Q: What is the target, and where does the nanobody sit? Here are the sequences.

Target: MRLIGIKIGKNAHIGANVTITMNCVLLTHYLTPHKDGNLTYDTGKLTIGNDVFIGANSVIATPVTIGDNVVIAAGSVVTRNIPSNCLVGGVPARVLRNFVVDK

Starting nanobody: QVQLVETGGGLVQPGGSLKLSCAASGSISLIFKMGWYRQAPGKQRELVATMSFTGRIKSEDSVKGRFTISRDNAKNTVYLQMNSLKPEDTAVYYCNAIMVGSRAGEYWGQGTQVTVSS

Predicted structure:
């Protein structure tokens, strides 16, 4: 159970039985463009529920909410909230399959 | 490719015990979570108990203290020891597994009937 290359800001909540495998990046910060062409460096809240597996070399590229009972396939780039009870994968990550509800 | 096989169901009197087994076989990748659901006639399938690959157990309140989930990792097998059985435990019991890696997905067994009656 070794966490290498994982960056978690102070605005992260992670539930029970969450497995984050090797070389994952979990961001709580993002750049906000403005009308004058400037960028600001802002923070958001990263929330990960219970029973979540994050496959190796995955990136949570912006603060999102990830539900319960979720599998993120290896090499995925998550850019949107992920509902509970599913397998997601790809760049950008998409729901690949829904699971039976596990309360 | 991936097959889950339940055994151990049957007819038992109230107060009796049964032990269910579920063996995973075929092209198995890492099993993230494995466990048992049940479905009584006319009802929705409901959680009974699950165990994560780290050993974390989740059980439905109505079976706590009566049902115990355990596993044998070498055999890719999960067990459900059911004690103090009641008529309301009558259902088809289904094995469920969540796999990760090359076979990522959700898998179900065919189910095994448990009937508790005098």
């Amino acid at each position: 159970m070794r966490l290498i290359g994982i960056k978690i800001g102070k605005n992260a909540h992670i539930g029970a039985n969450v497995t984050i495998t090797m070389n994952c990046v979990l961001l709580t910060h993002y750049l906000t463009p403005h009308k004058d062409g400037n960028l600001t460096y802002d923070t958001g809240k990263l929330t990960i529920g219970n029973d979540v597996f994050i496959g190796a070399n995955s990136v949570i590229a912006t603060p999102v909410t990830i539900g319960d009972n979720v599998v993120i396939a290896a090499g995925s780039v998550v850019t949107r909230n992920i509902p509970s009870n599913c397998l997601v994968g790809g760049v950008p990550a998409r729901v690949l399959r829904n699971f039976v509800v596990d309360k | 490719q991936v097959q889950l096989v339940e055994t151990g169901g049957g007819l038992v009197q109230p107060g009796g015990s049964l032990k269910l087994s579920c063996a995973a076989s075929g092209s198995i990748s890492l099993i993230f979570k494995m466990g048992w659901y049940r479905q009584a006639p006319g009802k929705q399938r409901e959680l009974v108990a699950t165990m994560s690959f780290t050993g974390r157990i989740k059980s439905e309140d109505s079976v706590k203290g009566r049902f115990t989930i355990s596993r044998d990792n070498a055999k890719n097998t999960v067990y459900l020891q059911m004690n103090s059985l009641k008529p309301e435990d009558t259902a088809v019991y289904y094995c469920n597994a969540i796999m990760v890696g090359s076979r990522a997905g959700e898998y179900w067994g065919q189910g095994t009937q448990v009937t508790v009656s005098s």

A: It is an acyltransferase from Prevotellaceae. Its site combines strands bearing hydrophobic V52, F53 and V71 with loops bearing N17, D51, N69, F99 and D102. Numbering runs sequentially along each chain, without an antibody scheme. All structures and outcomes here are computed predictions, plausible but unconfirmed by experiment.

Q: The starting nanobody is the baseline. What about F to Y at position 53 in CDR2, with G to P at position 105 in CDR3?

A: This candidate comes out far behind in the prediction. Binder F53 originally rests against target T19, and binder G105 grazes target F99. The candidate cannot be placed reliably, so neither substitution can be singled out.

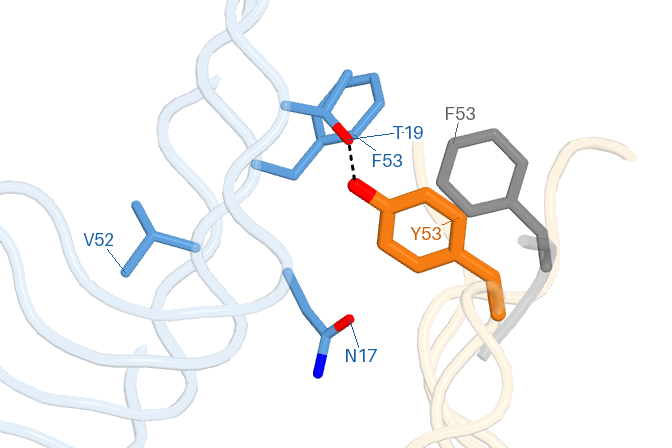
F to Y at position 53 near target T19 and F53, with the old side chain gray, the new one orange and target residues blue. Each close-up shows one of several predicted models, with close polar atoms joined by dashes; some don't hold up in repeat predictions, and the text doesn't count them.

Q: And L to F at position 30 in CDR1, with S to Y at position 52 in CDR2?

A: The pair comes out ahead, and both join the baseline. Either residue at position 30 only brushes target F53. Binder S52 hydrogen-bonds to target N17, whereas the longer tyrosine lies against target D51 and hydrogen-bonds to target N69. Elsewhere, binder F32 trades target D51 and V52 for V71, and binder Y37 gains a hydrogen bond to target D102. Tyrosine's reach may help, but the substitutions come together and share the credit.

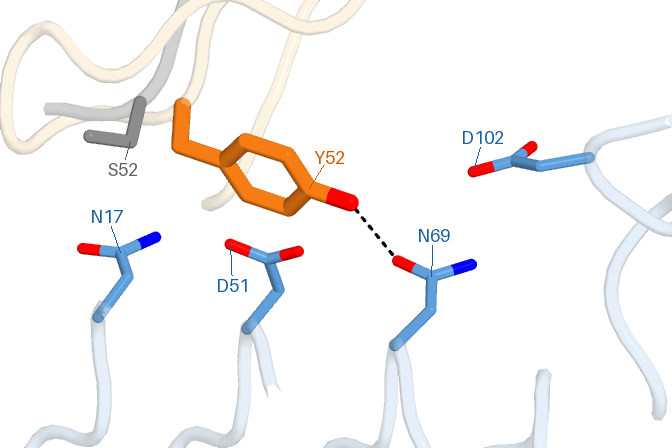
S to Y at position 52, with target N17, D51 and N69.

Q: What does F to Y at position 53 do alone?

A: It falls behind the baseline. Both rings contact target T19 and F53, and the hydroxyl adds a hydrogen bond to that threonine. The contacts do not explain the setback.

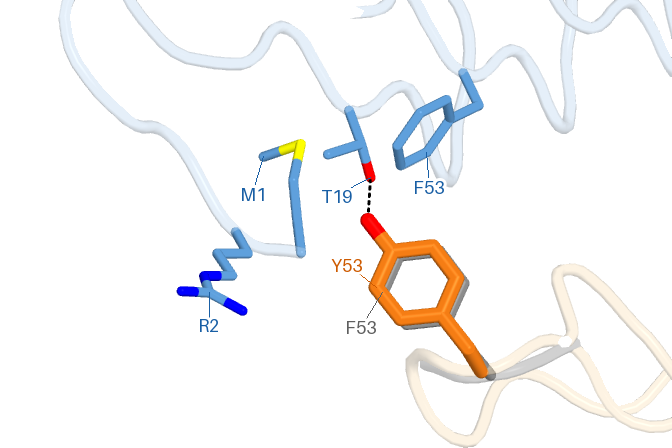
F to Y at position 53 beside target T19 and F53.

Q: How about V to T at position 100 in CDR3?

A: The prediction is about level, and valine stays. Both side chains sit against target F53 and V71. Threonine has nearly the same branched shape, which may be why its hydroxyl is tolerated.

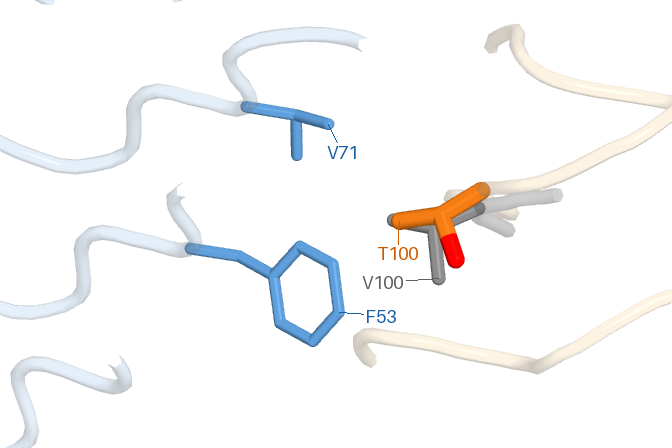
V to T at position 100, with target F53 and V71.

Q: And V to L at position 100?

A: Leucine comes out behind. It meets the same target residues, F53 and V71, so the contacts offer no clear cause. Perhaps this spot suits a shorter side chain that branches near the backbone.

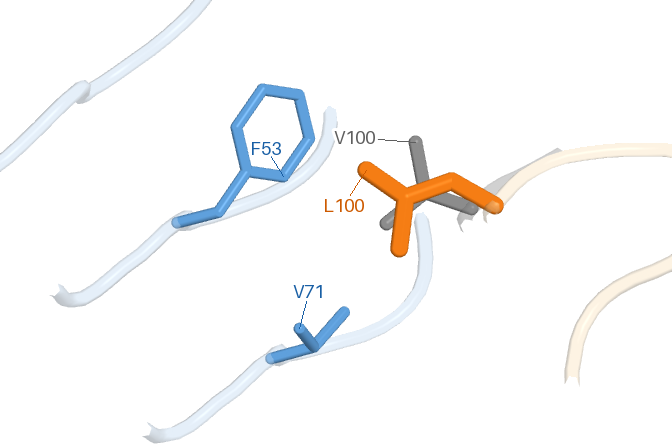
V to L at position 100, with target F53 and V71.

Q: What happens with E to D at position 106 in CDR3?

A: That comes out ahead in the prediction and becomes the baseline. Glutamate touches target F99 and V100, hydrogen-bonding to the latter's backbone. Aspartate lies against target R97 and F99 instead, so the shorter acid may be better placed beside the positive arginine. Binder K58 meanwhile loses its salt bridge to target D102 but stays in contact.

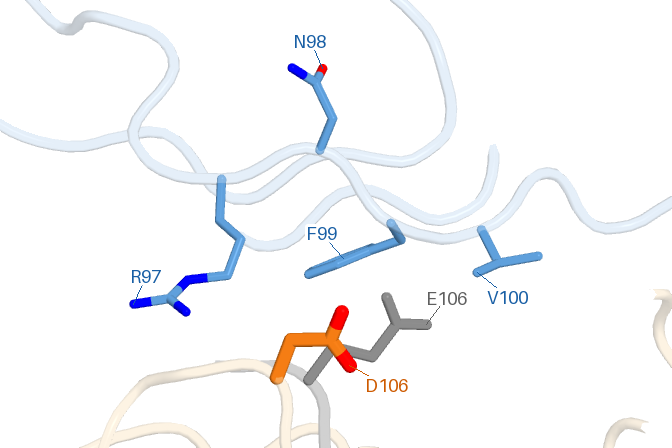
E to D at position 106 among target R97, F99 and V100.

Q: What about K to R at position 33 in CDR1?

A: Arginine moves the design ahead and is carried forward. It keeps lysine's salt bridge to target D102 and gives up the hydrogen bond to target N69. Binder K58 also regains its bridge to target D102. Better charge pairing around that acid is a plausible reason for the gain.

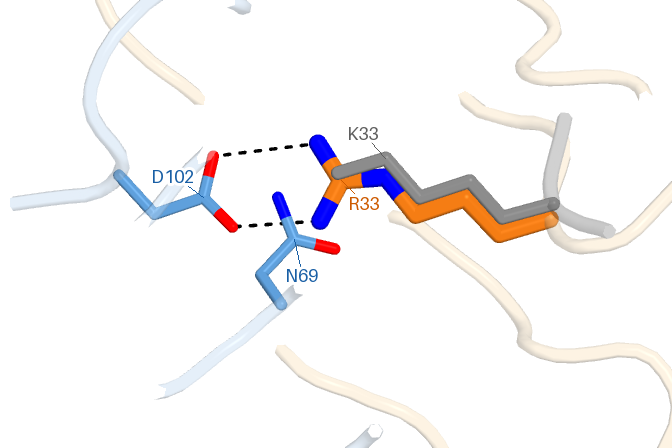
K to R at position 33, with target N69 and D102.

Q: And F to Y at position 32, also in CDR1?

A: This one comes out behind. Phenylalanine nestles against target V52, F53 and V71. Tyrosine loses the first of these and hydrogen-bonds to the backbone of target D51. Binder Y52 also loses its hydrogen bond to target N69, and binder T54 and R56 lose some packing. Accommodating the hydroxyl seems to disturb CDR2.

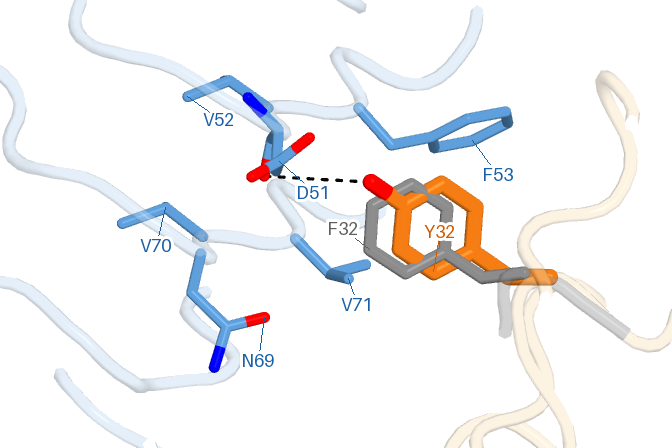
F to Y at position 32 among target D51, V52, F53 and V71.

Q: Suppose F to Y at position 32 comes with G to S at position 55 in CDR2?

A: The candidate again trails the baseline. Neither glycine nor serine makes lasting contact with the target. Tyrosine still loses target V52, and the same CDR2 contacts disappear, consistent with a problem at position 32 that serine does not repair.

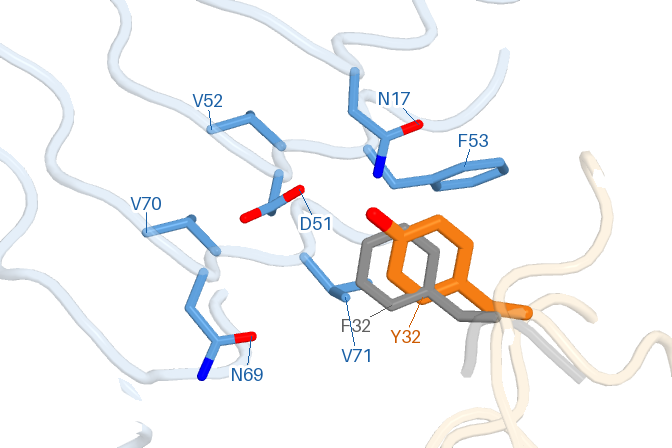
F to Y at position 32, with target V52, F53, N69 and V71.

Q: How does Y to R at position 52 fare?

A: It lands far behind in the prediction. Tyrosine engages target D51 and N69, while the arginine candidate has no dependable placement. A nearby acid is apparently not enough to make a flexible positive side chain a good replacement for the ring.

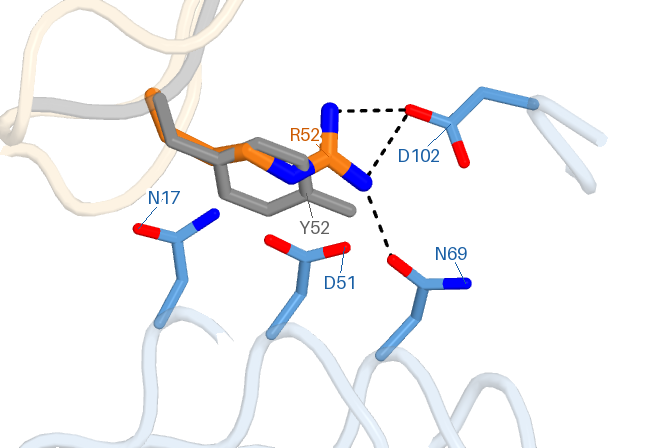
Y to R at position 52 near target D51 and N69.

Q: What about R to L at position 56 in CDR2?

A: Leucine puts the design far behind. Arginine lies along target N17 and D51 and forms a salt bridge with the latter, while leucine touches only the asparagine. Binder Y52 and T54 lose their hydrogen bonds to target N69 and N17. Binder K58 picks up a bridge to target D51, but that seemingly cannot replace arginine's combination of reach and charge.

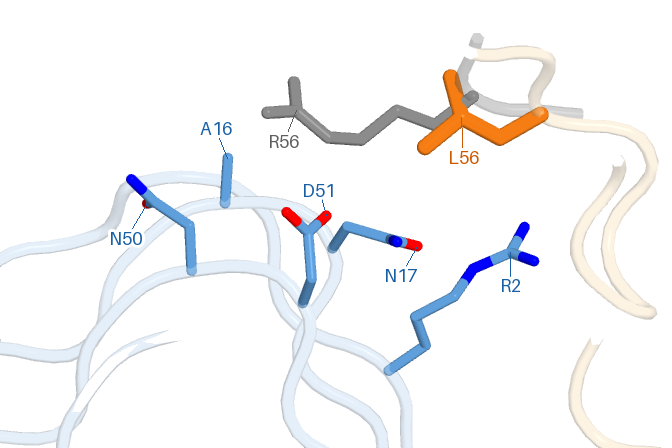
R to L at position 56, with target N17 and D51.

Q: And V to D at position 100?

A: That comes out far behind. Of valine's partners, aspartate keeps target V71 but loses target F53. The baseline's salt bridge between binder D106 and target R97 also goes. Placing a charge against this hydrophobic patch probably costs much more than placing threonine's neutral hydroxyl there.

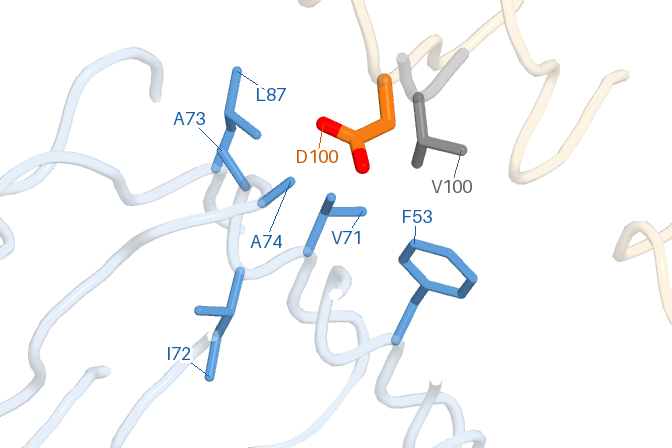
V to D at position 100 near target F53, V71 and L87.

Q: What of R to N at position 33 together with R to W at position 56?

A: The prediction puts the pair far behind. In the baseline, these arginines form salt bridges with target D102 and D51, respectively. The candidate finds no reliable position on the target. Removing the positive charges is a likely cause, though each substitution's share is unknown.

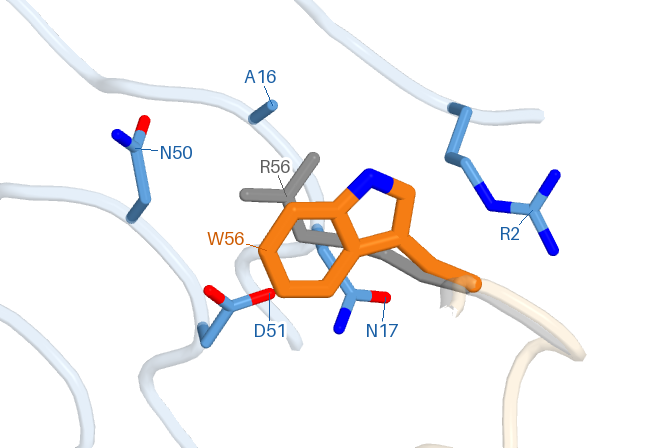
R to W at position 56 near target N17 and D51, with the candidate laid onto the baseline's pose.

Q: And R to D at position 56?

A: Aspartate comes out far behind. It pairs with target R2 rather than D51, and the nanobody shifts. Binder Y52 gains new hydrogen bonds, but binder R33 loses its bridge to target D102 and binder F32 loses target V71. Repulsion from target D51 may drive the move.

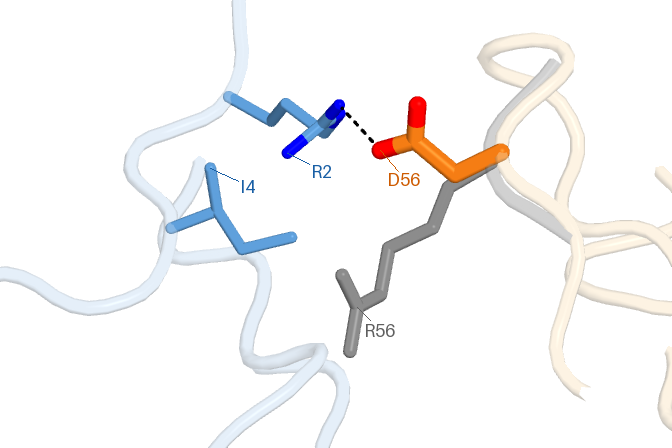
R to D at position 56 near target R2 and I4, with the old binder laid onto the new pose.

Q: What does F to Q at position 32 do?

A: It drops far behind. Glutamine still reaches target F53 and V71, but not V52, and the nanobody moves. Binder R33 loses its bridge to target D102, and binder Y52 loses its contacts with target D51 and N69. The nonpolar ring may help hold these polar partners in register.

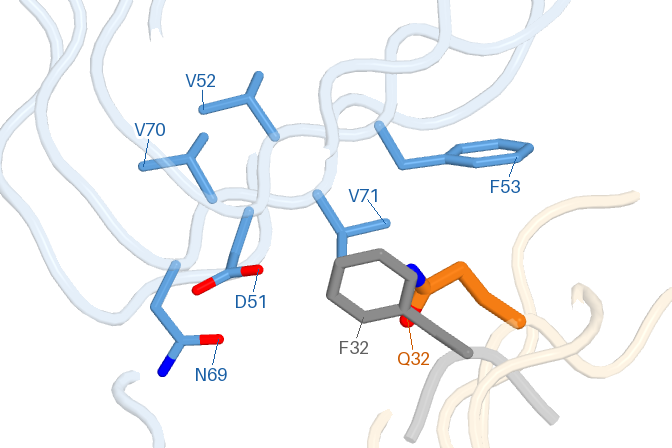
F to Q at position 32 among target V52, F53 and V71.

Q: How about Y to S at position 52, with I to M at position 98 in CDR3?

A: Together they come out far behind. In the baseline, binder Y52 engages target D51 and N69, and binder I98 leans on target F99. The candidate's placement is too uncertain to give new contacts. Losing tyrosine may matter, but methionine's effect cannot be separated from it.

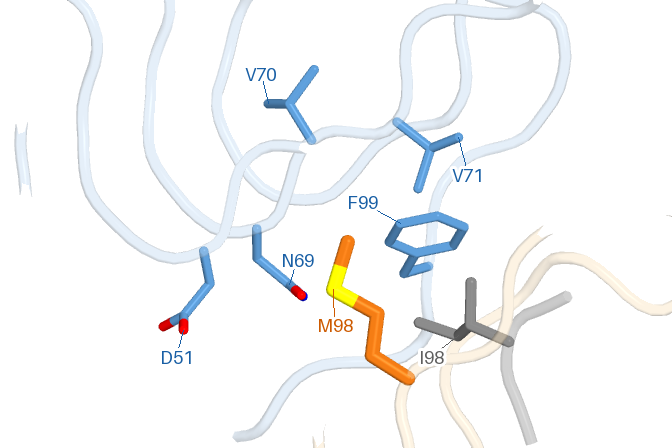
I to M at position 98, with target V71 and F99.

Q: Which design is best overall?

A: The one combining L to F at position 30, K to R at position 33, S to Y at position 52 and E to D at position 106. It comes out far ahead of the start in the prediction, with moderate confidence in its interface.

Its sequence is: QVQLVETGGGLVQPGGSLKLSCAASGSISFIFRMGWYRQAPGKQRELVATMYFTGRIKSEDSVKGRFTISRDNAKNTVYLQMNSLKPEDTAVYYCNAIMVGSRAGDYWGQGTQVTVSS

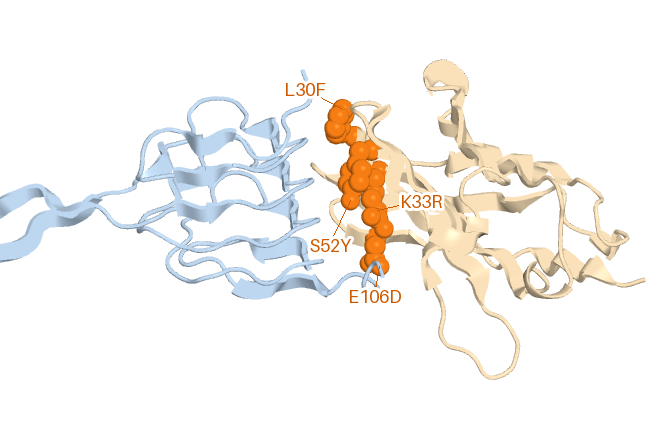
The whole final complex, with the target pale blue, the binder pale orange and side chains that differ from the start as orange spheres.

Q: What does this target want from a binder?

A: Over the target's hydrophobic strands, the predictions favor phenylalanine at binder positions 32 and 53, and a compact, uncharged valine or threonine at 100. Around target D51 and N69, they favor binder R56 and Y52. Target D102 pairs with the positive binder residues R33 and K58, while target R97 suits a short acid at binder position 106. Binder T54 and I98 add contacts with target N17 and F99, though their individual importance is untested.

The predictions argue against tyrosine at binder position 32 or 53, glutamine at 32, arginine at 52, leucine or aspartate at 100, and removing or reversing the charge at 56. A new hydrogen bond or salt bridge does not by itself put a candidate ahead, especially when the surrounding contacts give way.